Substitutions in a nanobody against a Roadblock/LC7 domain-containing protein

The target was a Roadblock/LC7 domain-containing protein from a Nitrosopumilaceae archaeon.

Target sequence: MLSLLPAQITETLDKECAKWLKRSNVIFIRVLNPLGRPVSGGFKDKAPKMSKEREKTLFSQLRLDSTMRKEFNEYLGELDYTIAKRKKMTVISVPITDYLVVVAVKNEENAKKLAEKLIIKFGKIFA

Starting nanobody sequence: QVQLVESGGGLVQPGRSLRLSCAASGYISNYNKLAWYRQAPGKQRELVASILRFGITGYADSVKGRFTISRDNGKNTVYLQMNSLKPEDTAVYYCNVGSRTYWGQGTQVTVSS

Folding the sequences together gives this model.
Amino acid sequence: MLSLLPAQITETLDKECAKWLKRSNVIFIRVLNPLGRPVSGGFKDKAPKMSKEREKTLFSQLRLDSTMRKEFNEYLGELDYTIAKRKKMTVISVPITDYLVVVAVKNEENAKKLAEKLIIKFGKIFA
Amino acid sequence: QVQLVESGGGLVQPGRSLRLSCAASGYISNYNKLAWYRQAPGKQRELVASILRFGITGYADSVKGRFTISRDNGKNTVYLQMNSLKPEDTAVYYCNVGSRTYWGQGTQVTVSS
Repeated sequence: MLSLLPAQITETLDKECAKWLKRSNVIFIRVLNPLGRPVSGGFKDKAPKMSKEREKTLFSQLRLDSTMRKEFNEYLGELDYTIAKRKKMTVISVPITDYLVVVAVKNEENAKKLAEKLIIKFGKIFA
Repeated sequence: QVQLVESGGGLVQPGRSLRLSCAASGYISNYNKLAWYRQAPGKQRELVASILRFGITGYADSVKGRFTISRDNGKNTVYLQMNSLKPEDTAVYYCNVGSRTYWGQGTQVTVSS
């Protein structure tokens, strides 16, 4: 059974996500719980519209993909991060504790550095 | 799967120090989070210290400045240096690897005058 995040952790996540949303090339940032439900973040105001149903499906699939990768942790080690380059954007997924931080960006030149920055910023919050 | 064995606990006077060790049978470098938890009688198990990727550390407010988590990947061991011990630190201390996935059996720390 999932525990709810303390209110002060959620507030800190909201503040950090808001900083990420100020970046000019960020389309969205979300922090997902183990069930794939967003607990923080959102879409930039001018981001392409997706129905709430489609958003839910997208985040559930990203959560599931991360969870399925745990099967091979014993052989391959835990998943560090993933970078999915799509024609319209790059989606970066970073597992931190039982949560998943997902950022979608356009025209990103160095997704690895962005993933590492996500690990540092959100790792400090969940540490 | 990873087996964890804690050591270094014992009975000490307030103000003294202890160093806990957690020996792992698997490679601790394969995991994103290593942690120490503790559980006092009648209380819930609580996070004491964690170490994540890039050396990111976190501590419970009650131990900040007194406890230090560290790791030695070559020895496959996680440490908890506990300085300025207080009676309130009395508990069974558990090593954890993989964000609550693998647990040791615990080591008793008792701080008493």

All structures were computer models, and the effects on binding were predicted from them rather than measured.

The first step, S99T in the nanobody's CDR3 (numbered sequentially along the chain), was predicted to stabilize the complex. Serine had only grazed target T97 and D98, whereas threonine packed against T97. Threonine retains the hydroxyl and adds a methyl group, which probably closed a small gap. This variant became the best design so far.

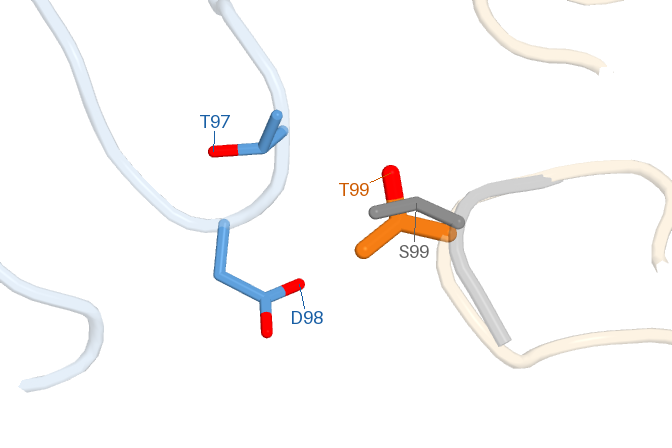
S99T beside target T97 and D98, with the old side chain in gray, the new one in orange and target residues in blue. Each close-up shows one of several predicted models, with close polar atoms joined by dashes; the text counts only contacts that most of the models share.

L52T, in CDR2, was predicted to destabilize the complex severely. Leucine had rested against target G123, in a helix, and A127, in the loop beyond it. With threonine, the nanobody could not be placed reliably, so its contacts were unknown. Glycine and alanine offer little side chain to meet, and a shorter, more polar residue may have been unable to cover them. Leucine was kept.

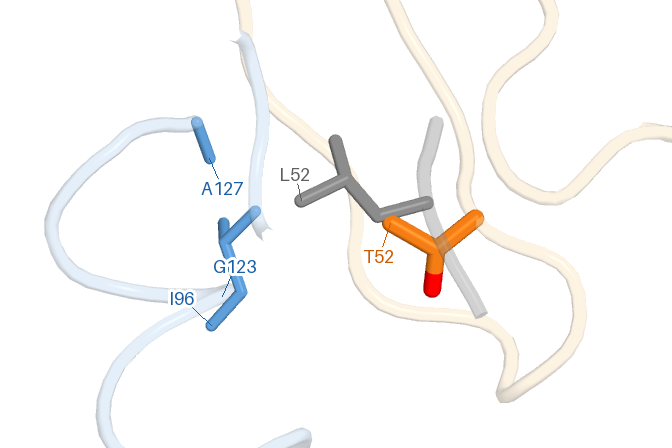
L52T with target I96, G123 and A127.

In CDR1, N30T gave a complex predicted to be less stable. Asparagine had lain against target G77 while its backbone formed a hydrogen bond with that of target E78. Threonine preserved the bond but lost the G77 contact, perhaps because its branched side chain had less reach. New packing between nanobody N32 and target E78 evidently did not compensate, and the substitution was dropped.

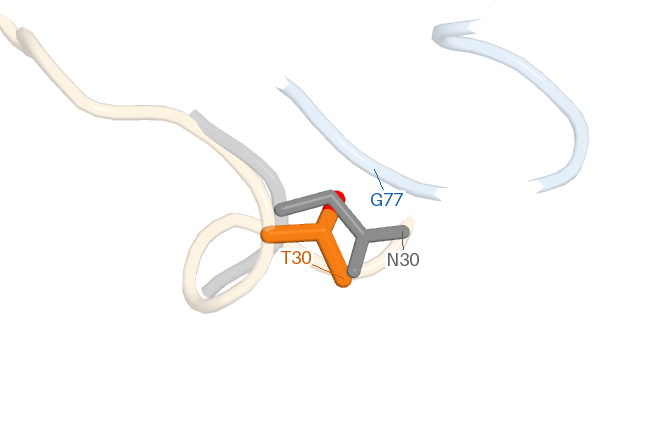
N30T with target G77.

N30H, at the same position, left the predicted stability essentially unchanged. Histidine reproduced both the backbone bond to target E78 and the packing against G77. Together with the threonine result, this suggested that covering G77 mattered more than having an amide side chain. With no clear gain, N30 stayed.

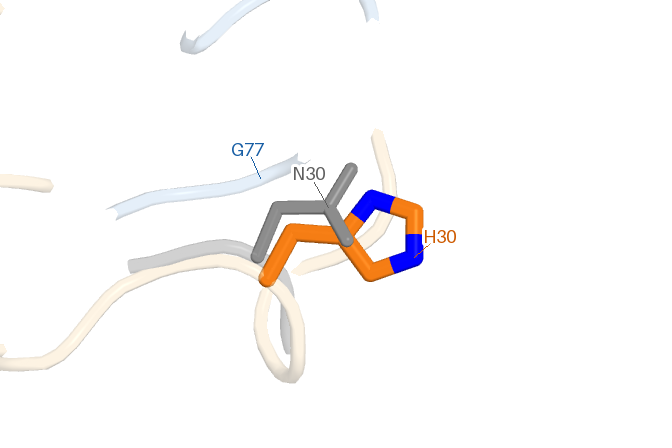
N30H with target G77.

The next step, Y31T in CDR1, was predicted to destabilize the complex. Tyrosine had leaned on target E78; threonine instead made a hydrogen bond to target T97, backbone to backbone, and the nanobody shifted. Its Y27 gained packing against target N73 and E74 and a hydrogen bond to E78, but its N30 and N32 lost their backbone bonds to E78, and N30 left G77. The aromatic ring may therefore have helped hold CDR1 in register with the target loop. Y31 was retained.

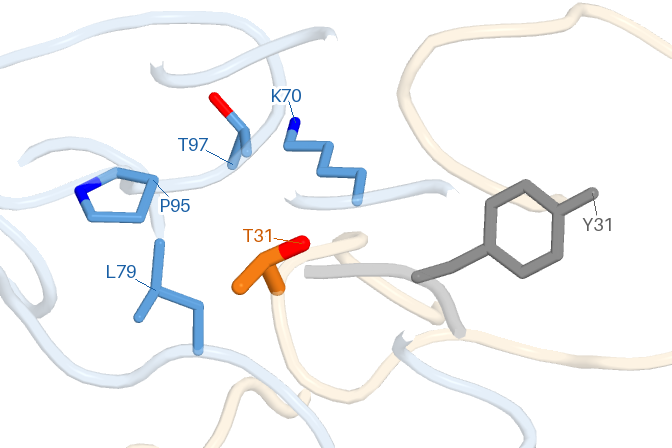
Y31T with target K70, L79, P95 and T97, the old nanobody superimposed on the new pose.

A large destabilization was predicted for N32S, also in CDR1. Asparagine had made hydrogen bonds to target E78, through its own backbone, and to the backbone of target L79. Serine held no persistent contact with the target. Its hydroxyl probably could not span the distance covered by the longer amide, and the variant was set aside.

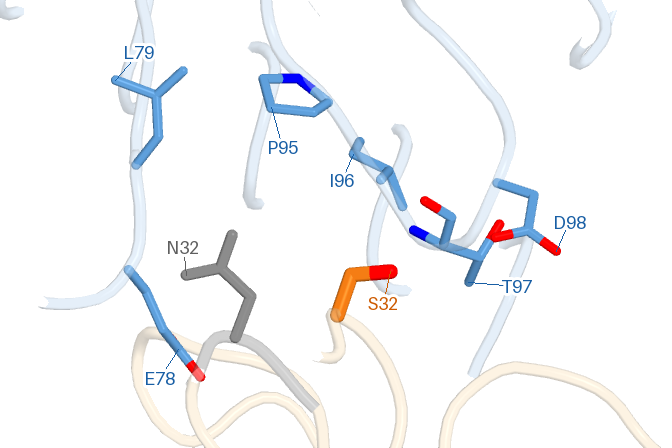
N32S with target E78, L79 and P95 through D98.

G55D, in CDR2, was predicted to stabilize the complex. Neither glycine nor aspartate made a lasting contact with the target, so the contacts did not explain the gain. Replacing glycine restricts a backbone, and one possibility was a steadier loop between the nanobody's contacting residues F54 and I56. G55D joined S99T in the best design so far.

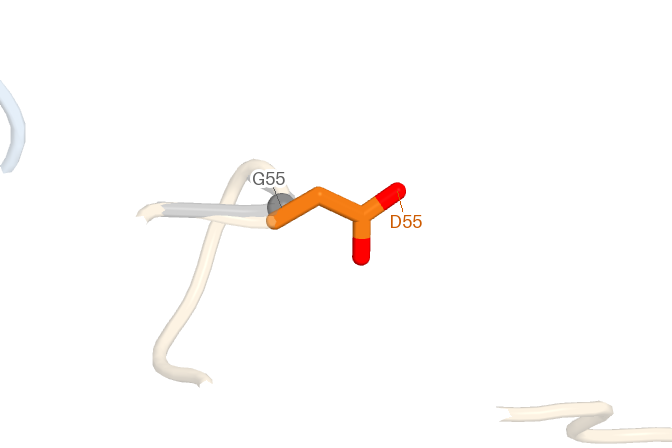
G55D, with no target residue near enough to be drawn.

With Y31K in CDR1, predicted stability fell sharply. Tyrosine had packed against target E78, but the lysine variant yielded no dependable model of the complex. Although a positive charge might seem a natural partner for glutamate, both lysine and threonine fared worse than tyrosine, suggesting that the broad, rigid ring was what suited this position. Tyrosine remained.

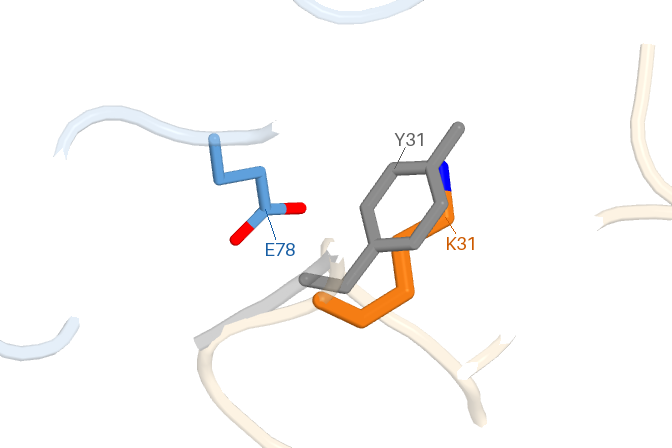
Y31K with target E78.

The CDR3 substitution G98Y was predicted to destabilize the complex greatly. Glycine had only brushed target E78. Tyrosine packed against target T97 and D98 and formed a hydrogen bond to D98, but nanobody T99 lost its contact with T97, and nanobody R100 lost a salt bridge that it had by then formed with D98. The bulky ring appeared to win its contacts at the expense of its neighbors, and it was not carried forward.

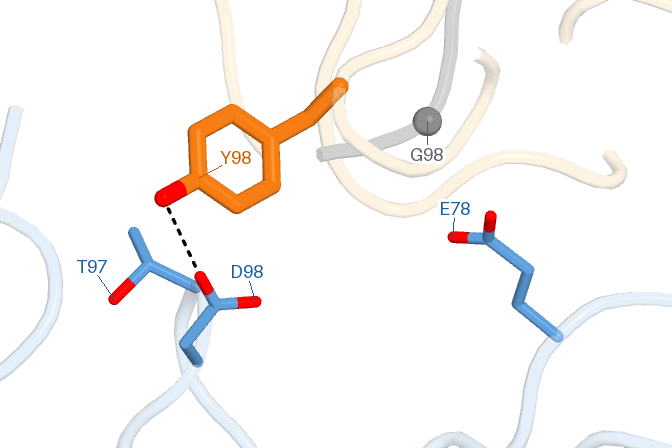
G98Y with target E78, T97 and D98.

N32S was then tried on the design that now included G55D, and the prediction was again a much less stable complex. This time serine kept the backbone hydrogen bond to target E78 and made a further bond to that residue. Both serine models lacked asparagine's bond to the backbone of target L79, which made that loss the likeliest common cause. N32 was kept.

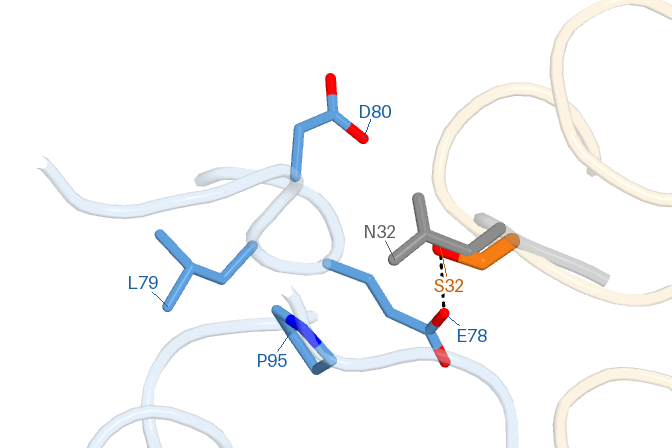
N32S with target E78, L79, D80 and P95.

L34A, in CDR1, was predicted to be strongly destabilizing. Neither residue touched the target consistently. Elsewhere, nanobody I56 gained packing against target I119, while nanobody Q1 lost its backbone hydrogen bond to target E74. These distant changes offered no clear explanation, though leucine may have supported the binding loops from within the nanobody in a way that the small alanine could not. The substitution was discarded.

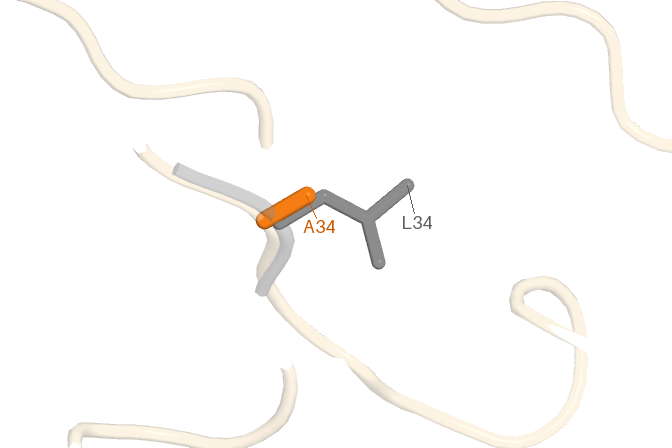
L34A, with no target residue close enough to show.

R100H, in CDR3, made little difference to predicted stability. Arginine's salt bridge with target D98 gave way to a glancing contact from histidine, which is shorter and mostly uncharged at neutral pH. Meanwhile, nanobody N32 gained packing against target E78. Either the salt bridge contributed little, as is common at protein surfaces, or the new packing offset its loss. The best design so far kept R100.

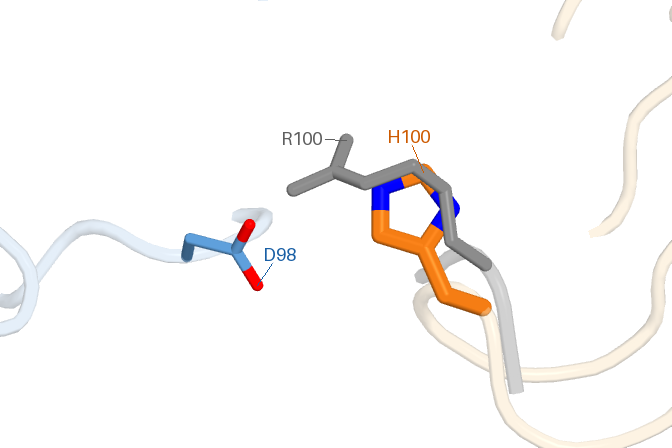
R100H with target D98.

In CDR2, I56N was predicted to destabilize the complex. Isoleucine had lain along the target helix against I120, G123 and K124. Asparagine still met G123 and K124 but exchanged the packing against I120 for a hydrogen bond to its backbone. Nanobody N32 also gained contact with target E78, and nanobody L52 with target T97 and F126. That the design fared worse despite these additions suggested that this face of the helix preferred a hydrophobic partner, and I56 stayed.

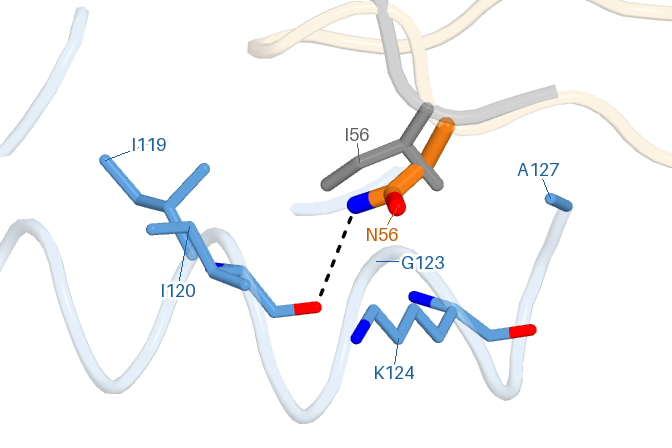
I56N with target I119, I120, G123, K124 and A127.

L52Y, in the same loop, brought a large predicted loss of stability. Leucine had covered target G123 and A127. Tyrosine kept G123 but gave up A127, packing instead against target I96 and forming hydrogen bonds to the backbones of P95 and T97. Since the smaller threonine and the larger tyrosine both fared much worse, the site seemed to suit a medium-sized, wholly nonpolar side chain. Leucine was again retained.

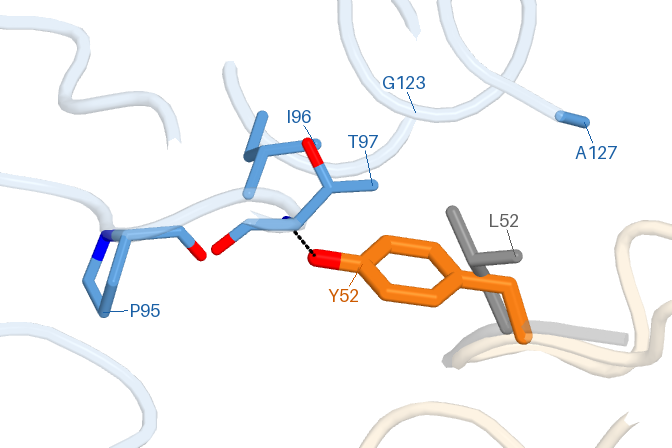
L52Y with target P95, I96, T97, G123 and A127.

K33R, in CDR1, was predicted to stabilize the complex. Lysine and arginine both made only marginal contact with target E78 and T97, so no new interaction accounted for the improvement. Arginine's longer reach and more widely spread charge might have suited the acidic E78 nearby. The substitution was added to the best design so far.

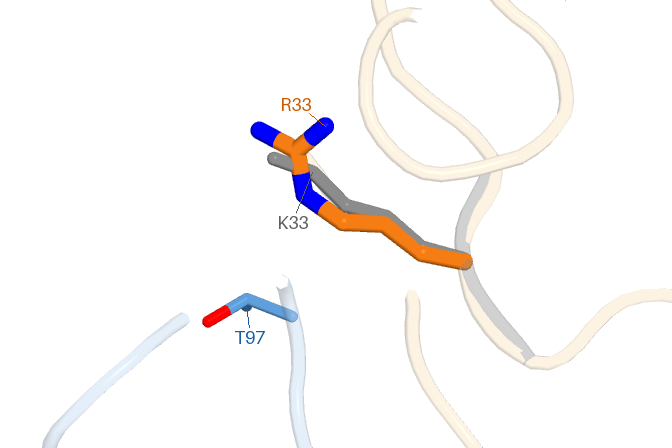
K33R with target T97.

Replacing that arginine, R33Y was predicted to destabilize the complex. Tyrosine settled against target T97, which arginine had only skimmed, but it lost the light contact with target E78. It also removed a positive charge near that glutamate, which may have cost more than the packing returned. R33 was kept.

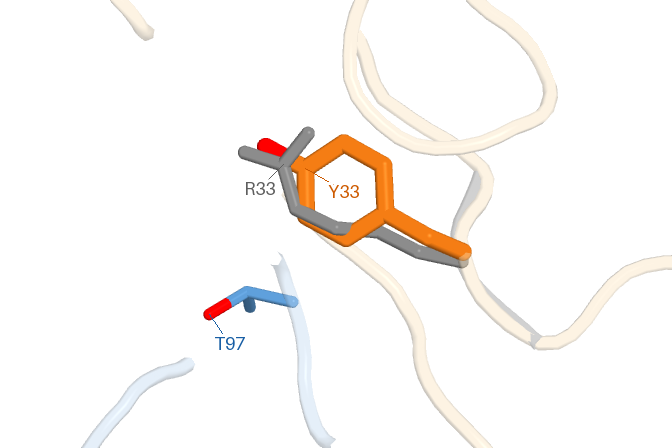
R33Y with target T97.

The best design overall carried S99T, G55D and K33R. Its interface was modelled with confidence, and its complex was predicted to be far more stable than that of the starting nanobody.

Final nanobody sequence: QVQLVESGGGLVQPGRSLRLSCAASGYISNYNRLAWYRQAPGKQRELVASILRFDITGYADSVKGRFTISRDNGKNTVYLQMNSLKPEDTAVYYCNVGTRTYWGQGTQVTVSS

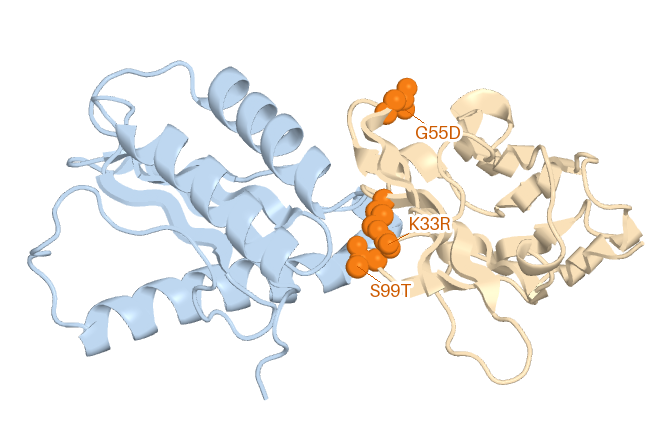
The whole final complex, with the target in pale blue, the nanobody in pale orange and the side chains introduced by K33R, G55D and S99T as orange spheres.

Against this target, the predictions favored a CDR1 held in register with the loop from G77 to L79. That meant asparagine or histidine at nanobody position 30, tyrosine at 31 against target E78, and asparagine at 32 to reach the backbone of target L79. In CDR2, they favored the aliphatic L52 and I56 over the target's surface from I120 to A127. Nanobody F54 also lay against target E116, I119 and I120, while nanobody R53 formed a salt bridge with target D80 and hydrogen bonds to the backbones of D80 and P95, although neither position was varied.

Around these contacts, the predictions favored threonine at nanobody position 99 against target T97, arginine at 33 and aspartate at 55, and they tolerated histidine in place of R100. They argued against shortening N32 or L34, removing the ring of Y31, placing polar groups at 52 or 56, and crowding position 98 with a large side chain, even where the replacement made new hydrogen bonds of its own.